# Interface variants of a minibinder against the UPF0102 protein SALB1_2314

The surface covered by the binder lay where a helix of the target met a pair of strands and neighbouring loop residues. The target was the UPF0102 protein SALB1_2314 from Gammaproteobacteria, and the binder was a helical design of 68 residues. All structures and effects on binding described here were computed, not measured.

Target sequence: MVVGRLSRLTVGRDAETRVDRAARRHGWKRVARNYTVRGGELDLVYRTADLLVVVEVRYRSRDDYGGAVASVTPRKQRRIVLATRHLLAAHPEYADLAVRFDVVGVDDSDDFNWIENAFHAE

Starting binder sequence: MLSPDERRYAELRAEHDRLRIRWLELRREMRRSGGGDPELQAELEEVSRQLRVVFNEIFKVLMIIEAQ

Here is the predicted structure of the unmutated complex.
């Protein structure tokens, strides 16, 4: 539906901000937001004591097929992994952190589901 | 003085910490056994499931706290 595109962009920005506030309240330190390199983009990146947590925030209307994880295709996963590698190369202080890829699905009813370890780097 | 939601968050965080420690212990035992023990594998999968559930509850409570 073409008409819903602007609504999805507005909800996506609001959802990303809410996720960011909750993650920072949880004590995670934000490393990046909307980090962009050639070939990839990262929505939100956090450091915990022992992890670099890469969070992809997916808005899914009730009319969309599949779940939030299914909407992160293998091609999108490779792009996320690529951008993460670029980020780590630019920040040697993170070199020893394990990396975890999470997906947060958010629908237009403000329901959301946070999925830890939604996929792995290959 | 913690609100009821903040008290719930603290309780969930403590539970998640206990499960993460158990998960690390099970991973260590899987490495020692060479990875073939089906009872260890089943317990690791169950603790992983519990970790995901508790983390989602943590996030839901945080969203409530941050909306106030």
């Amino acid at each position: 539906m073409v008409v819903g595109r602007l609504s999805r962009l507005t909800v996506g920005r609001d959802a990303e901000t809410r996720v960011d506030r909750a993650a920072r309240r949880h004590g995670w330190k934000r490393v990046a937001r909307n980090y962009t390199v050639r070939g990839g983009e990262l929505d939100l990146v956090y450091r915990t004591a022992d992890l670099l947590v890469v969070v992809e925030v997916r808005y899914r209307s009730r009319d969309d097929y599949g779940g939030a994880v299914a909407s992160v295709t293998p091609r999108k996963q490779r792009r996320i992994v690529l951008a993460t590698r670029h980020l780590l190369a630019a920040h040697p202080e993170y070199a020893d952190l394990a990396v975890r890829f999470d997906v947060v699905g958010v629908d237009d009813s403000d329901d959301f589901n946070w999925i830890e370890n939604a996929f792995h780097a290959e | 003085m913690l609100s009821p939601d903040e008290r719930r968050y603290a309780e969930l965080r403590a539970e998640h910490d206990r499960l993460r420690i158990r998960w690390l212990e099970l991973r260590r035992e899987m490495r020692r056994s060479g990875g073939g023990d089906p009872e260890l594998q089943a317990e690791l999968e169950e603790v992983s499931r519990q970790l995901r559930v508790v983390f989602n509850e943590i996030f839901k409570v945080l969203m409530i706290i941050e909306a106030q």

Each trial ranked a single mutation against the current lead, initially the starting design. Only mutations that improved predicted binding were carried forward.

## The second helix and its aromatic neighbours

Trial 1 made F55->D in the binder's second helix, where the phenylalanine had rested against target W28, W114 and E116. Predicted binding was reduced, and no reliable pose emerged. Aspartate probably suited neither the tryptophan rings nor the negative charge of E116.

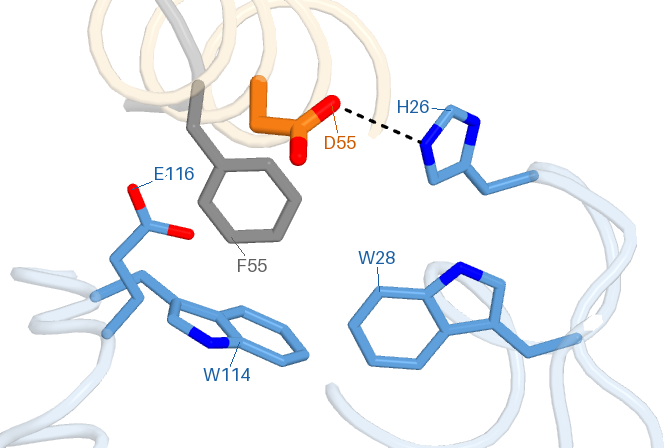
F55->D with target H26, W28, W114 and E116, showing the old side chain in gray, the new one in orange and target residues in blue. These views use one predicted model apiece and draw its polar contacts as dashes; the description keeps to bonds found in a majority of the models.

Trial 2 tested L44->F earlier in that helix, at a residue without persistent target contact. Predicted binding was essentially unchanged. The ring also stayed off the target, which may explain the result, although binder F59 gained contact with target W28, and binder K60 with target F112.

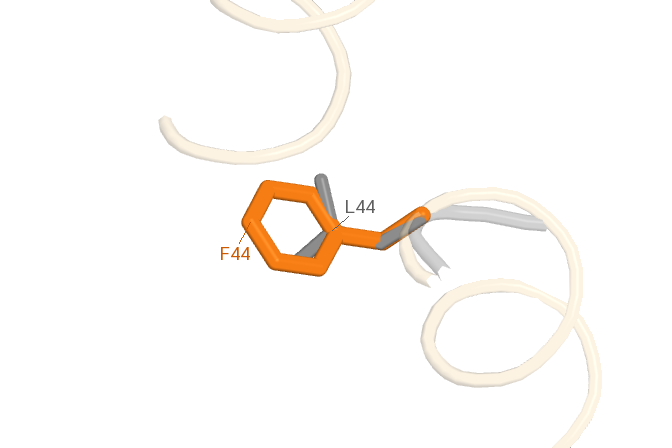
L44->F, with the old binder laid onto the new pose and no target residue near enough to draw.

In trial 3, I65->V shortened a binder side chain that only grazed target R25. The mutation was predicted to diminish binding. The variant could not be placed with confidence, and so marginal a contact did not explain the loss.

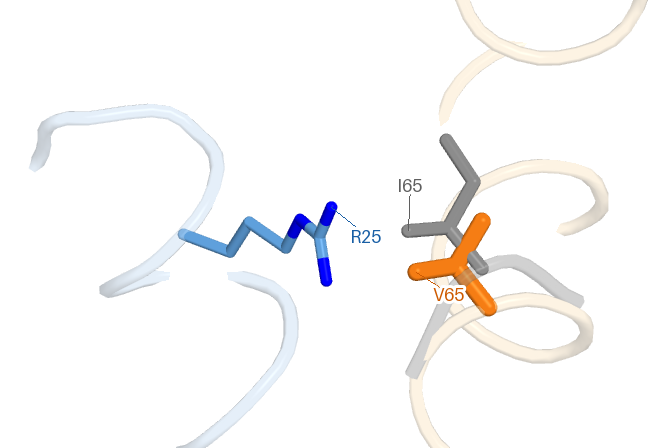
I65->V beside target R25.

Trial 4 introduced M63->F, replacing a binder methionine that lay against target R18 and F112. Predicted binding improved, and this variant became the current lead. The phenylalanine kept those partners and reached target V19, V106 and D110, while binder K60 met target F112. The broad ring probably filled the largely nonpolar space between the target's helix and strands more completely.

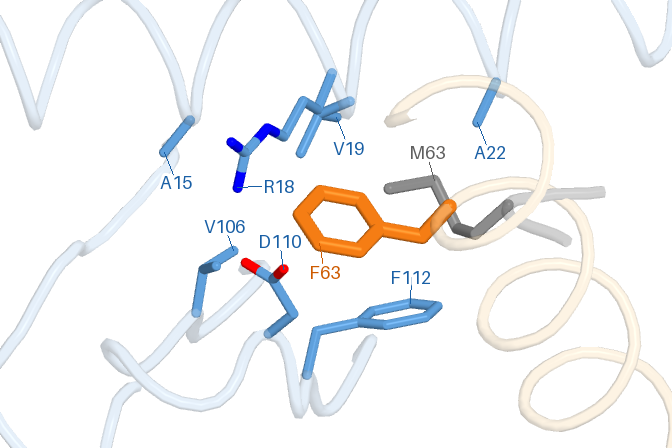
M63->F among target R18, V19, V106, D110 and F112.

In trial 5, E66->Y replaced a binder glutamate that leaned on target R21 and formed a salt bridge with target R25. Predicted binding was greatly reduced, with no dependable pose. A neutral ring presumably could not replace a negative charge beside these arginines.

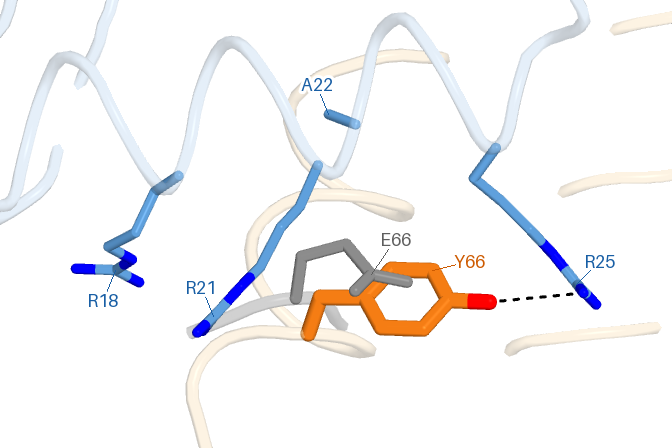
E66->Y near target R18, R21, A22 and R25.

Trial 6 made F55->I, at the binder ring adjoining target W28, W114 and E116. This was predicted to diminish binding, and the binder's placement was uncertain. Taken with the aspartate result, this suggested that the site favored a large, flat ring and that hydrophobicity alone was insufficient.

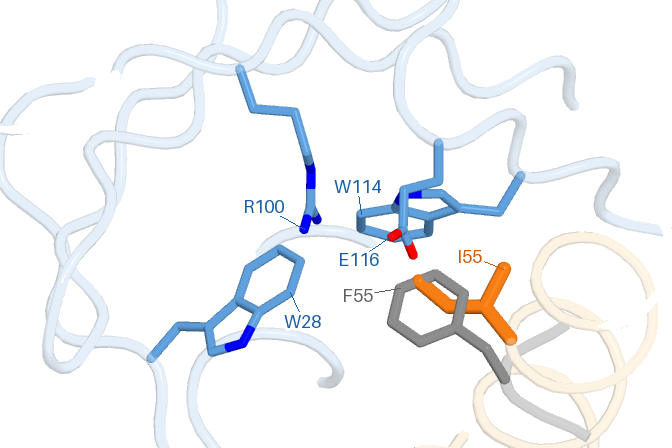
F55->I with target W28, R100, W114 and E116.

Trial 7 tested A67->Q near the binder's C terminus, where alanine had brushed target R18. Predicted binding was reduced. Glutamine made fuller contact with R18, so the contacts offered no clear reason for the decline.

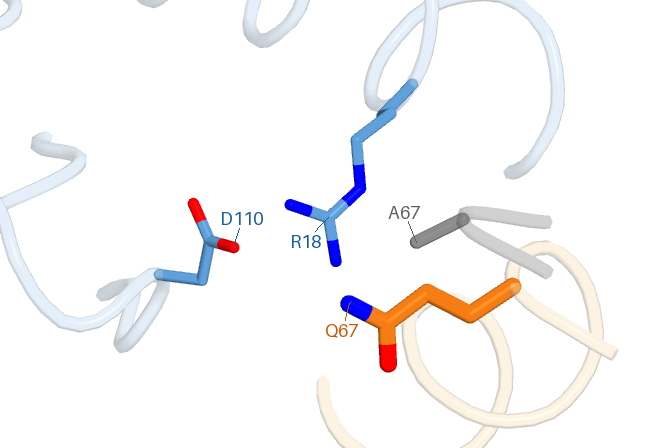
A67->Q beside target R18 and D110.

## The surface around target H26

In trial 8, F59->A removed a central binder ring that touched A22, A23 and H26 on the target's helix and F112 and W114 on its strand. Predicted binding was sharply reduced, and no trustworthy pose was obtained. Alanine was probably too small to span these two surfaces.

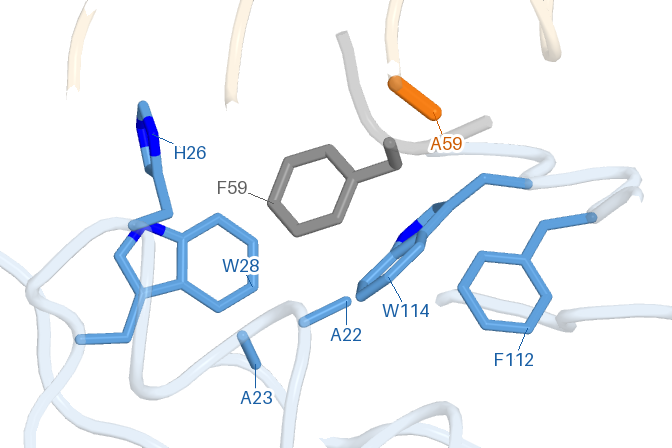
F59->A among target A22, A23, H26, F112 and W114.

Trial 9 replaced the same ring between the target's helix and strand through F59->M. The mutation was predicted to boost binding greatly and joined M63->F in the current lead. Methionine kept the same partners. The backbone of binder F63 gained a hydrogen bond to target R18, while binder N56 lost one to target N113. A flexible nonpolar chain may have filled the site while letting the helix settle more favorably.

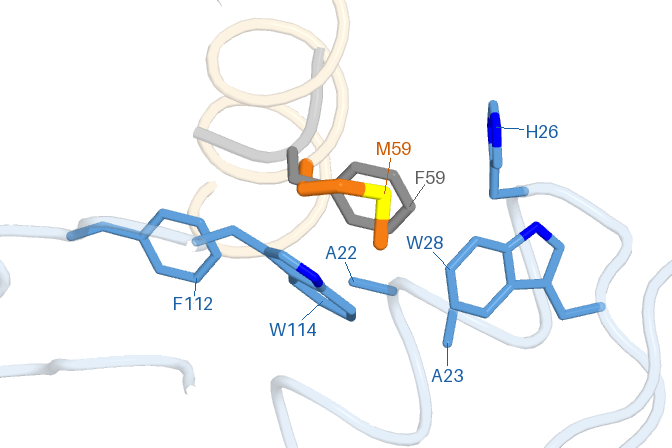
F59->M among target A22, A23, H26, F112 and W114.

Trial 10 made R13->V in the binder's first helix, where arginine lay against target H26. Predicted binding improved, and the mutation was carried forward. Valine scarcely reached H26, so new contacts did not account for the gain. Removing a long, positive side chain near the target's arginine-rich helix may have helped.

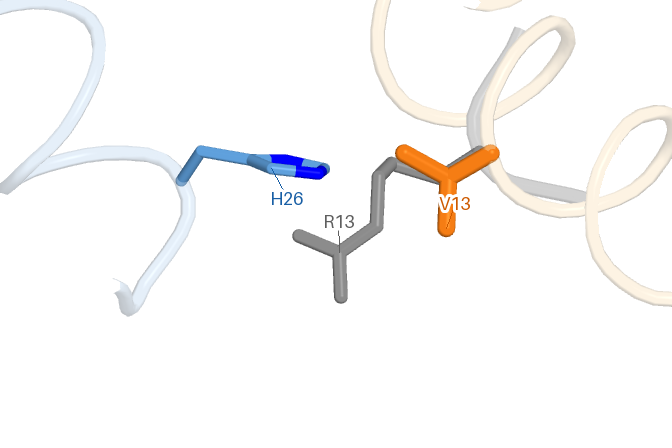
R13->V beside target H26.

## The groove near target F112 and the interface margins

In trial 11, F63->K replaced the binder ring seated against target R18, V19, V106 and F112. Predicted binding was greatly reduced. The pose shifted, and lysine instead formed a hydrogen bond to the backbone of target D110. Binder E6 lost its salt bridge to target R25, and binder M59 and K60 lost contact with target A23 and F112, respectively. The charged group was probably a poor match for the nonpolar groove.

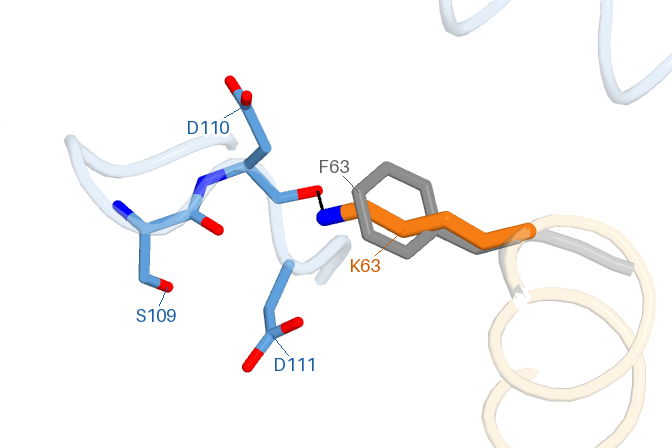
F63->K with target S109, D110 and D111, the old binder laid onto the new pose.

Trial 12 tested F63->Q at the same ring in the groove. It was predicted to diminish binding severely. Glutamine also bonded to the backbone of target D110, and the same contacts were lost elsewhere. New hydrogen bonds from binder H16 and R52 to target E116, and contact between R52 and target I115, did not compensate. Because glutamine is neutral, lost nonpolar packing seemed a better explanation than charge alone.

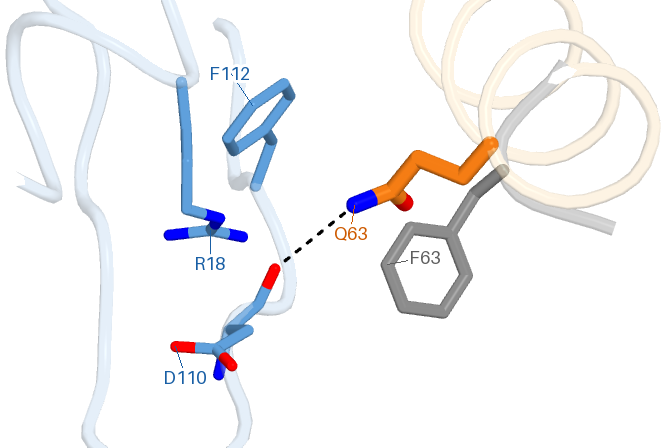
F63->Q with target R18, D110 and F112, the old binder laid onto the new pose.

Trial 13 introduced L62->I, where the binder leucine rested on target A22, R25 and H26. A large reduction in predicted binding followed. Isoleucine kept those neighbours, and binder H16 and R52 gained contacts with target E116 and I115, respectively. However, binder E6 lost its salt bridge to target R25, binder M59 its contact with target A23, and binder F63 its backbone hydrogen bond to target R18. Branching closer to the backbone may have altered how the helices fitted together.

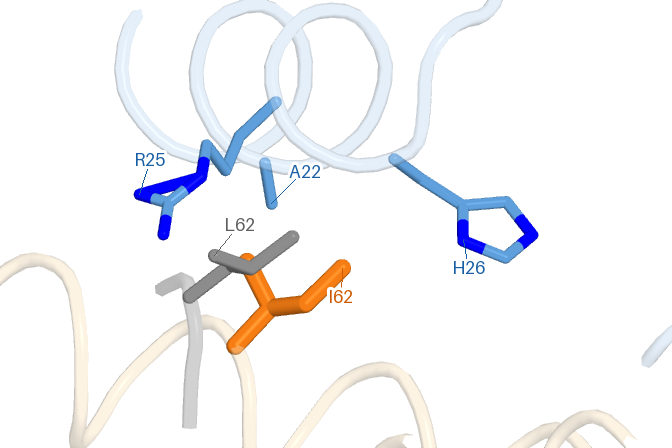
L62->I against target A22, R25 and H26.

In trial 14, L51->R changed a binder residue that only skimmed target E116. Predicted binding stayed about the same. Arginine formed no lasting contact, suggesting that it was poorly placed to pair with that glutamate.

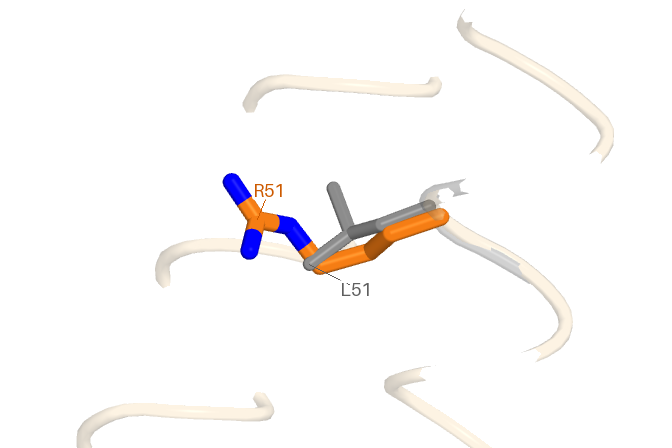
L51->R, with no target residue near enough to draw.

Trial 15 made F63->L, at the binder ring contacting target R18, V19, V106 and F112. Predicted binding was reduced. Leucine retained only F112, and binder M59 lost target A23. Binder H16 and R52 again reached target E116 and I115, while binder R20 approached the like-charged target R100. The loss was milder than with lysine or glutamine, consistent with a nonpolar side chain that only partly filled the groove.

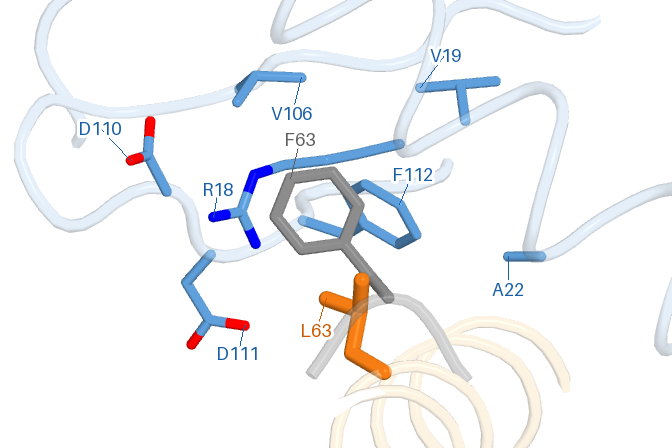
F63->L among target R18, V19, V106 and F112.

Trial 16 tested M59->E, where the binder methionine touched target A22, A23, H26, F112 and W114. The mutation was predicted to diminish binding greatly, and the pose was left uncertain. Glutamate is similar in length to methionine, so the likely cost was burying a charge among mostly nonpolar groups.

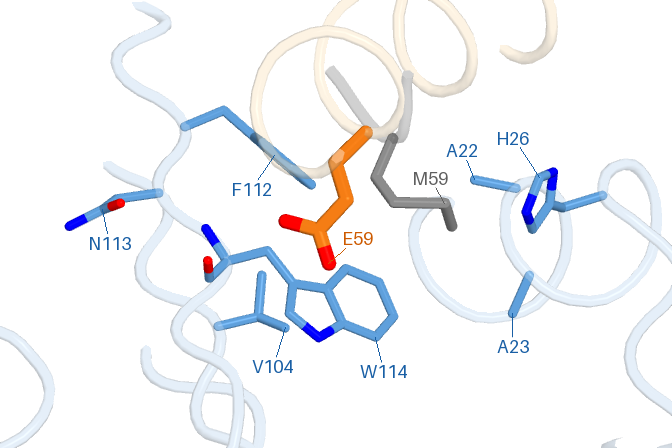
M59->E with target A22, A23, H26, F112 and W114, the variant laid onto the earlier design's pose.

In trial 17, L51->K replaced the binder leucine at the fringe of target E116. There was no appreciable change in predicted binding. Like arginine, lysine found no steady partner, so this position probably contributed little.

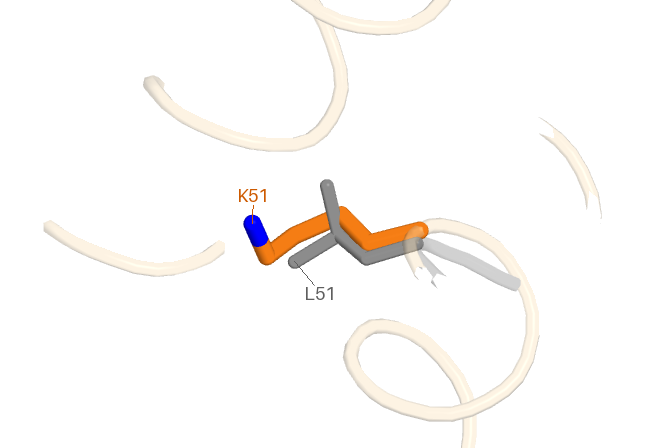
L51->K, with no target residue near enough to draw.

Trial 18 introduced I64->L at a binder residue in faint contact with target R18. Predicted binding was effectively unchanged. Both the new leucine and binder F63 touched target D110, but these peripheral contacts apparently added little.

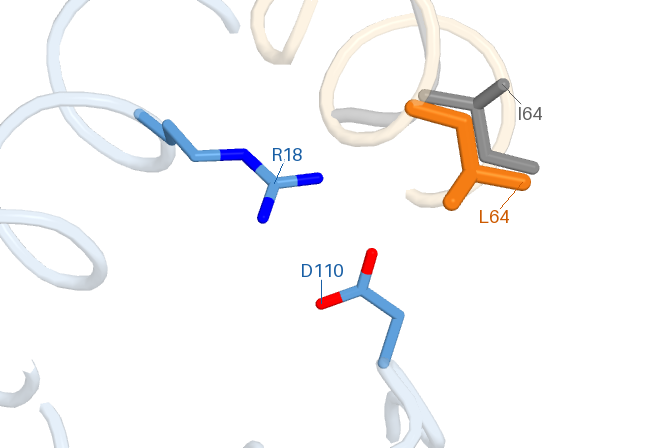
I64->L near target R18 and D110.

Trial 19 made E66->K, reversing the charge of the binder residue that lay on target R21 and paired with target R25. Predicted binding was strongly reduced. Lysine held no steady contact, and binder E6 also lost its salt bridge to R25. Together with the tyrosine result, this pointed to a need for negative charge here.

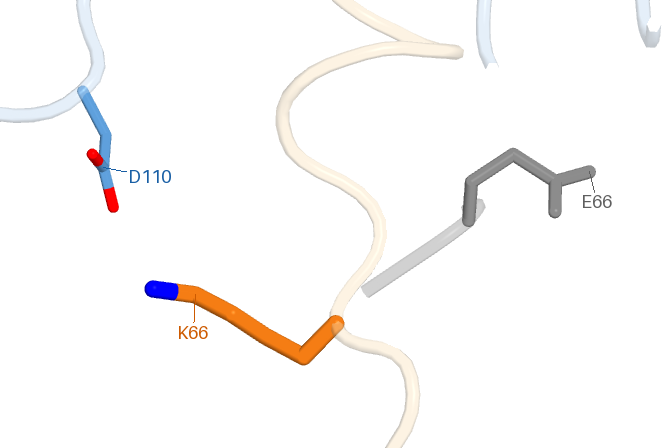
E66->K with target D110, the old binder laid onto the new pose.

## The interface as a whole

The highest-ranked design was that of trial 10, carrying R13->V, F59->M and M63->F. Its predicted binding was greatly improved over the start, and its interface was modelled with confidence.

Final binder sequence: MLSPDERRYAELVAEHDRLRIRWLELRREMRRSGGGDPELQAELEEVSRQLRVVFNEIMKVLFIIEAQ

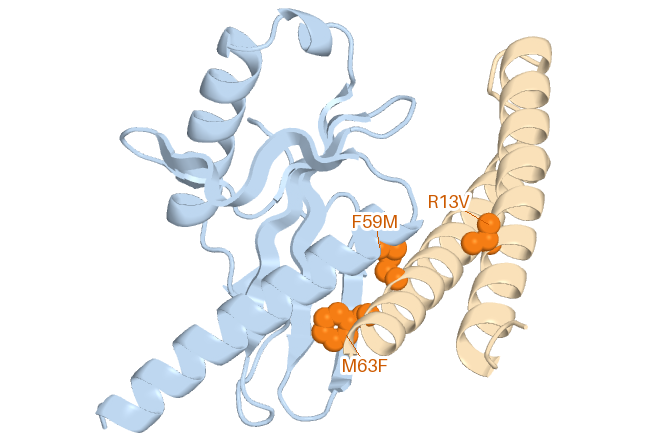
The final complex, with the target in pale blue, the binder in pale orange and side chains that differ from the start as orange spheres.

The predictions favored an interface carried by binder positions 55, 59, 62, 63 and 66, along one face of the second helix. Phenylalanine was preferred at 55, against target W28 and W114, and at 63, against target V19, V106 and F112. Position 59 did best with a flexible, nonpolar methionine, 62 with leucine against the target's helix, and 66 with glutamate opposite target R25. Binder E6, Y9, N56 and K60 added contacts with target R25, H26, W114 and F112, respectively, but were not themselves varied.

The predictions disfavored polar or smaller side chains at binder positions 55 and 63, alanine or an acid at 59, isoleucine at 62, and loss of the acid at 66. At the margins they favored valine over arginine at 13, isoleucine over valine at 65 and alanine over glutamine at 67, and were indifferent to the mutations tried at 44, 51 and 64.